# Editing a nanobody against an Arthrobacter cupin domain-containing protein

Target, a cupin domain-containing protein from Arthrobacter: MNRAVAVRFNPRAGQTMTFLSAPSESVQRFRLELAPDFHGPPLHRHPAATELFAVVAGSLAVRVERQWRTLTAGEDVEIPPGTIHTYANRSGAAVVVDVSIEPGREMRGFFEALHDLADEEALTPTGGLRLRQAAHLFLRYPGAMTVVGPPQFLQPVLWRLLAGRRA

Starting nanobody (numbered sequentially, without an antibody scheme): EVQLVESGGGLVQPGGSLRLSCAASGSTSGVYRKAWYRQAPGKGRELVAGIYKSGRTIYADSVKGRFTISRDNAKNTLYLQMNSLRPEDTAVYYCAFEAANTETLEVYDYWGQGTLVTVSS

The predicted pose of the binder on its target:
């Protein structure tokens, strides 16, 4: 019995993402297959969402606040709202991880748009968002995530300026 | 192969309680999460509750505080205690054992046939 499934690729980053939930669900589940040298996203937080990483196979490095942990098959970690985190594959082998995000609808939209850009071959050579692209996505999906670095209260203004450059 | 059989569904009045059971037979090697899903008529299947190998649980917002997922590893059985039932909980409830082959990275799920829960005033 199959769930409704969409598979998206970001080959420059070494990431395969399978969307395991219907778009209307509050809890959004994603299955990530990450290449041996997958570097991961910048440090970020989800303002209102709880995120759960559950390692299905292989070994995943996860940073929560200031500490890195290694999770192996059958292990998991919950990331509360607002908690600074990131993750990477530092194992030298592929890893499969299930990620649950609740509420997840904005983050799902973010991932869909990211993979649309990947399909168009519009990302950086390493599979990341270019700065203007990031600005557009952060404005479109303000509840998805915020990066660590610029003060949070200034980020909407920053993204608006960057998104409007060269218009 | 894993075979899953749900039981415990039925007709109940609003405010009532039911306990669903899911008996598993066969090898559960590679199972990383056990879960209850539900599907109301005309709607998609949605996660209700999950329990990971570690024992960590996850619940849909609509059932938090009313439903409790639990397991008995010795009996290879998964449970869902449903309290304070409401008409919107009416659905077919499915047990799922979510698994992977750690060598090939193939991911696959085992599903039961479902048990009907009807909450009617």
């Amino acid at each position: 019995m199959n769930r409704a499934v969409a598979v998206r690729f970001n080959p420059r980053a070494g990431q395969t993402m399978t969307f395991l939930s219907a778009p209307s669900e509050s809890v959004q589940r994603f299955r990530l297959e990450l290449a041996p040298d997958f570097h991961g996203p910048p440090l970020h937080r989800h303002p209102a969402a709880t995120e759960l990483f559950a390692v299905v196979a292989g070994s995943l490095a996860v940073r929560v606040e200031r500490q890195w942990r290694t999770l192996t098959a059958g292990e998991d970690v919950e990331i509360p709202p607002g908690t600074i985190h990131t993750y990477a594959n530092r194992s030298g082998a592929a890893v499969v991880v299930d990620v649950s995000i609740e509420p997840g609808r904005e983050m799902r939209g973010f991932f869909e748009a990211l993979h649309d850009l990947a399909d168009e071959e519009a990302l950086t050579p390493t599979g990341g968002l270019r700065l203007r692209q990031a600005a557009h996505l952060f404005l479109r999906y303000p509840g998805a995530m915020t990066v660590v670095g610029p003060p949070q209260f200034l980020q909407p203004v920053l993204w608006r300026l960057l998104a409007g450059r060269r218009a | 192969e894993v075979q899953l059989v749900e039981s415990g569904g039925g007709l109940v009045q609003p405010g009532g309680s039911l306990r669903l059971s899911c008996a598993a037979s066969g090898s559960t090697s590679g199972v990383y999460r056990k879960a209850w899903y539900r599907q109301a008529p005309g709607k998609g299947r949605e996660l209700v509750a999950g329990i990971y190998k570690s024992g960590r649980t996850i619940y849909a917002d609509s059932v938090k505080g009313r439903f409790t997922i639990s397991r008995d590893n010795a009996k290879n059985t998964l449970y869902l205690q449903m309290n304070s039932l409401r008409p919107e909980d009416t659905a077919v409830y499915y047990c799922a054992f979510e698994a992977a082959n750690t060598e090939t990275l193939e991911v696959y799920d085992y599903w039961g046939q479902g048990t009907l829960v009807t909450v009617s005033s």

All structures and rankings here were computed, so every statement about binding is a prediction rather than a measurement.

## S54->T/R56->Y/T102->N/L105->D

In the binder's CDR2, S54 hydrogen-bonded to target D76, while R56 formed a salt bridge with it and lay against target L52 and E78. In CDR3, T102 grazed target V56 and A57, and L105 rested on target V96.

The mutant ranked far lower than the start, with no reliable pose. Losing the salt bridge or placing a charge beside a valine could have hurt, but the edits were not tested separately.

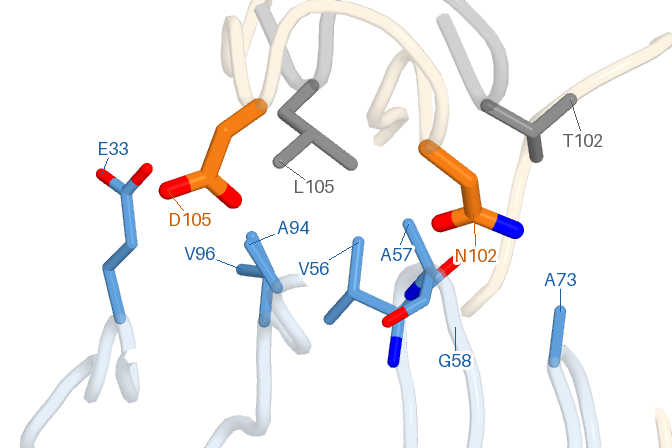
L105->D and T102->N overlaid on the starting pose near target V56, A57 and V96, with old side chains gray, new ones orange and target residues blue. Only one of the repeated predictions is pictured each time, with dashes for its possible hydrogen bonds; the text counts only contacts that most of the models share.

## S54->K

This edit replaced only the CDR2 serine that bonded to target D76. The result ranked far lower and could not be placed confidently. Although lysine complements aspartate in charge, its length may not have suited this spot.

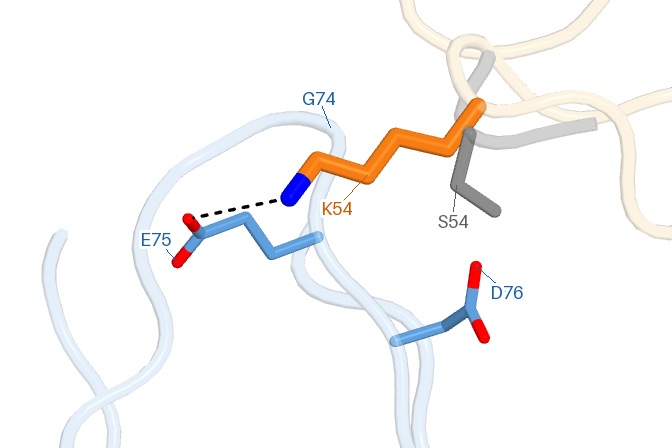
S54->K beside target G74, E75 and D76.

## Y32->Q/Y52->V/R56->P/L105->F

Binder Y32, in CDR1, hydrogen-bonded to target R31 and D98 and packed against target V56. Binder Y52, in CDR2, covered target L52 and A54. Both changed along with R56 and L105.

This combination fell far lower in rank, without a dependable pose. It had removed both rings and the bridge to target D76, so no single cause could be assigned.

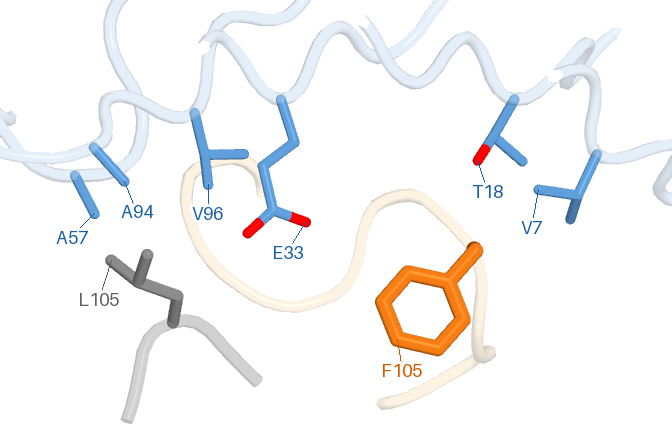
L105->F overlaid on the starting pose near target E33, A94 and V96.

## Y32->E/Y52->L/Y59->R/L105->F

Binder Y32, Y52 and L105 were replaced together with CDR2 Y59, which only brushed target E102. Again the ranking was far lower and the pose uncertain. Keeping binder R56 was not enough, perhaps because the tyrosines at 32 and 52 mattered in their own right.

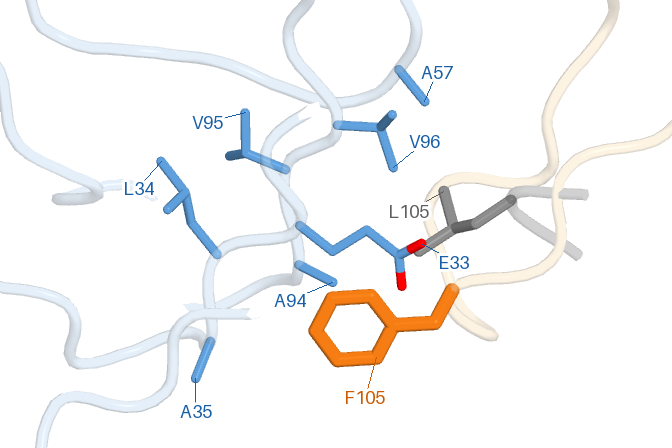
L105->F among target E33, A57, A94 and V96.

## V107->W

Binder V107, in CDR3, lay against target R31. With tryptophan there, the mutant ranked far higher and became the best design so far.

The ring reached target R3 and L20 as well as R31, and binder framework residues E46 and L47 picked up target E25. A broad aromatic face can lie along arginine side chains, which probably helped.

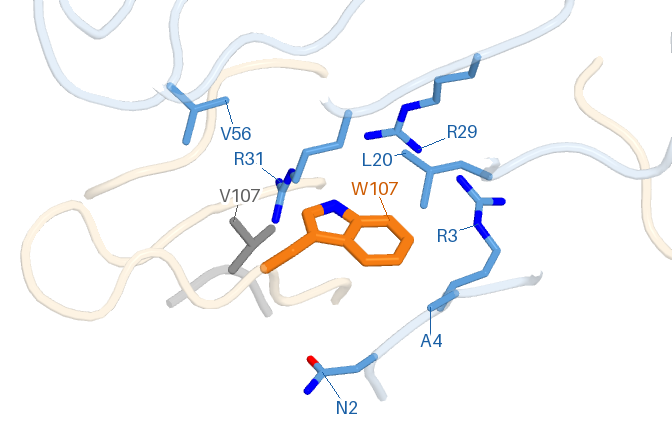
V107->W with target R3, L20 and R31.

## Y108->N

The neighboring CDR3 residue, Y108, made only glancing contact with target M1. Its replacement ranked far lower than the V107->W design.

Asparagine found no stable partner, and binder R33 lost its contacts with target R29 and S100. The tyrosine's own contact hardly explained the drop; it may have supported the loop's shape.

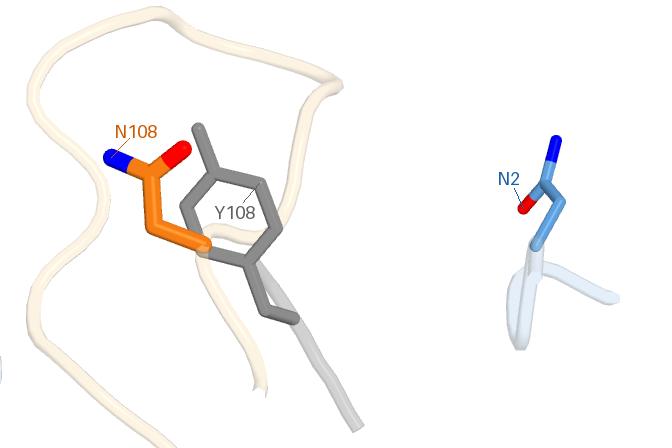
Y108->N near target N2.

## S54->K with W107 present

Here binder S54 held target D76 through both backbone and side-chain hydrogen bonds. Lysine ranked far lower than the best design so far, once more without a trustworthy pose. The repeat suggested a local preference for a small residue.

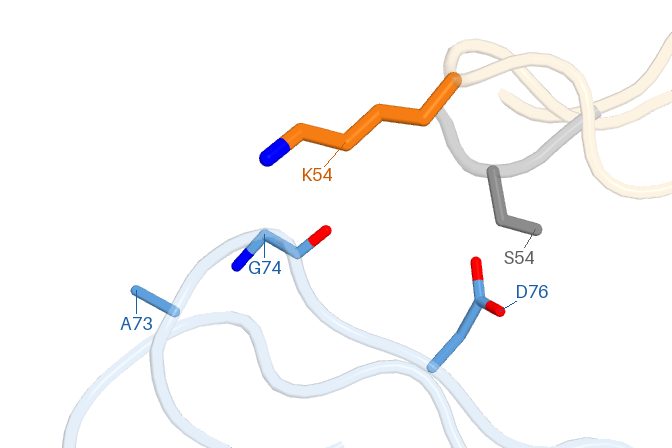
S54->K near target A73, G74 and D76.

## R33->F

Binder R33, in CDR1, hydrogen-bonded to target S100 and pressed against target R29, bringing positive charges together. Phenylalanine ranked far higher and was carried forward with W107.

The ring still packed on target R29, while binder Y52 switched its hydrogen bond from target S100 to D98. Keeping the packing while removing the repulsion was the likely benefit.

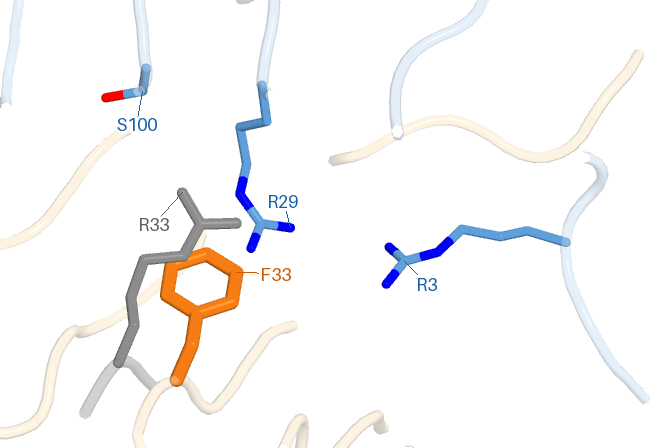
R33->F with target R3, R29 and S100.

## Y32->F/F33->M/S54->G/R56->Q

These edits altered the binder's hydrogen bonds to target R31 and D98 (Y32), its packing on R29 (F33), and its hold on D76 (S54 and R56). The mutant ranked lower than the R33->F design.

Packing largely survived, and binder G54 bonded to target D76 through its backbone. The tyrosine's hydrogen bonds and the arginine's salt bridge disappeared, however, suggesting that shape alone was insufficient.

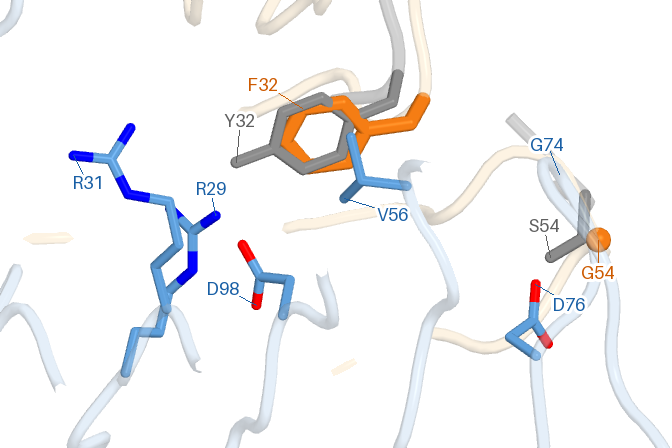
Y32->F and S54->G with target R31, V56, D76 and D98.

## Y32->R/Y52->L/I58->G/L105->V

Binder Y32 and Y52 both bonded to target D98, CDR2 I58 leaned on target R29, and L105 met target V96. Replacing them together produced a far lower rank and no convincing pose. Lost rings and reduced hydrophobic bulk were both plausible causes.

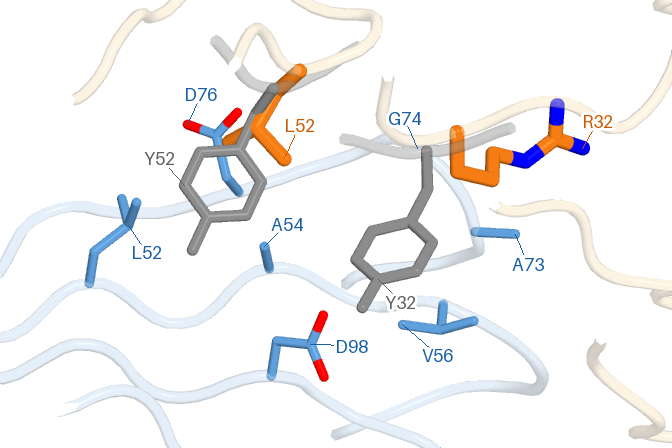
Y52->L and Y32->R near target L52, A54, V56 and D98.

## Y32->A/E98->F/A100->I/L105->I

Binder E98, in CDR3, formed salt bridges with target R3, R29 and R31, while A100 skimmed target V56. They changed alongside Y32 and L105, and the mutant placed far lower.

The isoleucines packed on target V56 and V96, but binder F98 made no lasting contact and A32 kept only target V56. The lost polar interactions probably outweighed any added packing.

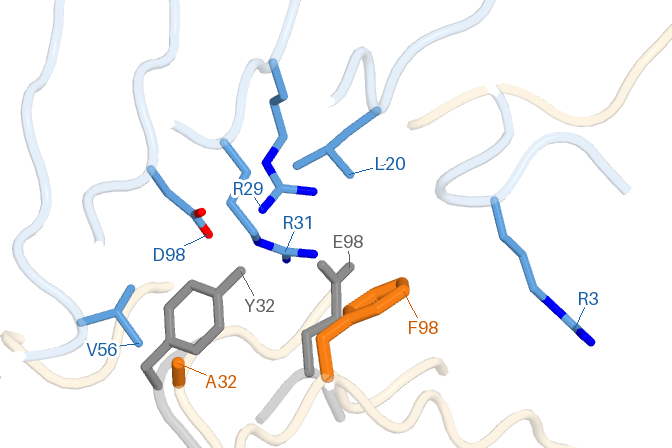
Y32->A and E98->F with target R3, R29, R31 and D98.

## S54->G/I58->L/L105->P/D109->S

Binder D109, in CDR3, paired with target R3 and R31. The other edited residues touched target D76 (S54), R29 (I58) and V96 (L105). This set also ranked far lower.

Binder L58 extended to target L52 and S100, but P105 left target V96 and S109 made no salt bridges. Either loss might have contributed, as might proline's constraint on the loop.

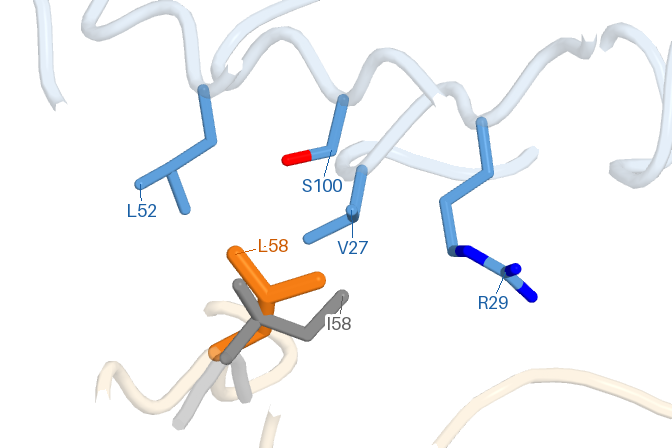
I58->L with target V27, R29, L52 and S100.

## Y59->H/E98->D/A100->L/W107->A

Binder Y59 was now just touching target V27, and A100 target V56. Binder E98 bridged to target R3, R29 and R31, while W107 lay on target R31, V56 and V96. The mutant ranked higher and became the best design so far.

Binder D98 kept the bridges to target R3 and R29, and H59 remained peripheral. Binder L100 covered target V56 and V96, while A107 retained R31. Leucine may have taken over the tryptophan's hydrophobic role, although no edit could be credited individually.

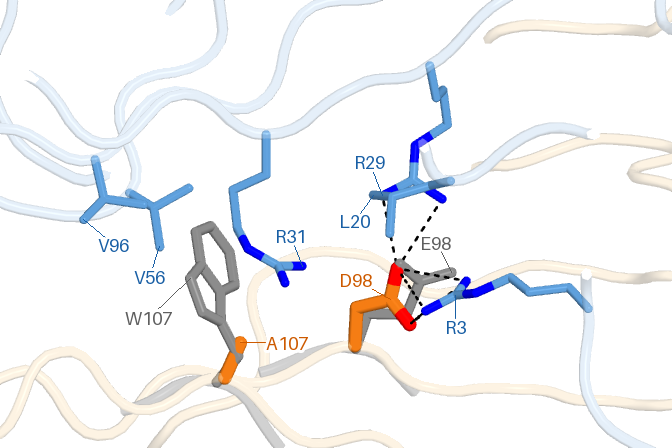
E98->D and W107->A with target R3, R29, R31, V56 and V96.

## Y32->D

In this new background, binder Y32 packed on target V56 and D98 and hydrogen-bonded to the latter. Aspartate ranked far lower.

It gained a salt bridge with target R31 but sat close to the negative target D98, which also lost its contacts with binder Y52. Repulsion and the missing ring probably cost more than the bridge supplied.

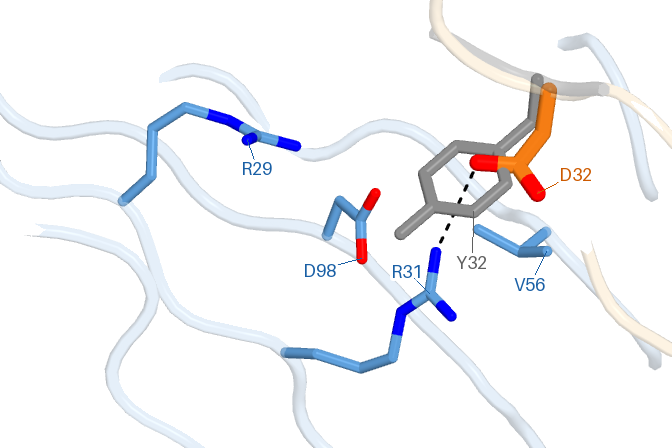
Y32->D with target R31, V56 and D98.

## L100->V

Binder L100 spanned target V56 and V96. Valine ranked about level with it, and leucine was retained. The shorter side chain kept only target V56, suggesting that reaching V96 from here was dispensable.

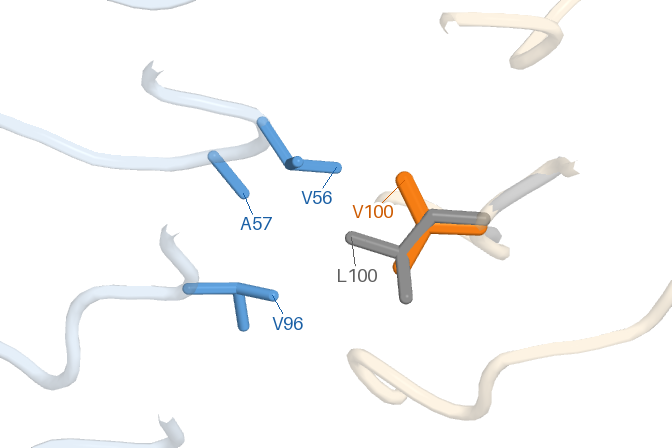
L100->V near target V56, A57 and V96.

## What the predictions favored

The best design overall carried R33->F/Y59->H/E98->D/A100->L/V107->A. It ranked far higher than the start, with a confidently modelled interface.

Final sequence: EVQLVESGGGLVQPGGSLRLSCAASGSTSGVYFKAWYRQAPGKGRELVAGIYKSGRTIHADSVKGRFTISRDNAKNTLYLQMNSLRPEDTAVYYCAFDALNTETLEAYDYWGQGTLVTVSS

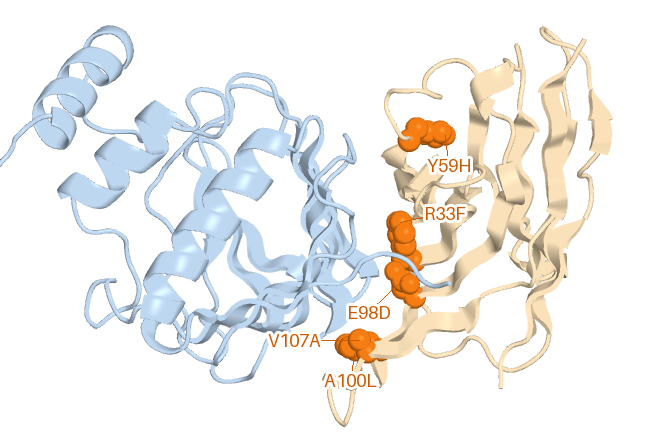
The final complex, with the target pale blue, the binder pale orange and side chains differing from the start as orange spheres.

Around target R3, R29 and R31, the predictions favored acidic residues at binder 98 and 109, and phenylalanine over arginine at 33. The hydrophobic patch at target V56 and V96 was served by binder L105 with either W107 or an aliphatic residue at 100.

Binder Y32 and Y52 supplied rings for packing and hydroxyls for target D98; every mutant replacing either ranked lower, though only Y32 was changed alone. Target D76 was best matched by a small residue at binder 54 alongside R56.

The predictions argued against lysine at binder 54, aspartate at 32 and asparagine at 108, and against trading salt bridges for packing alone.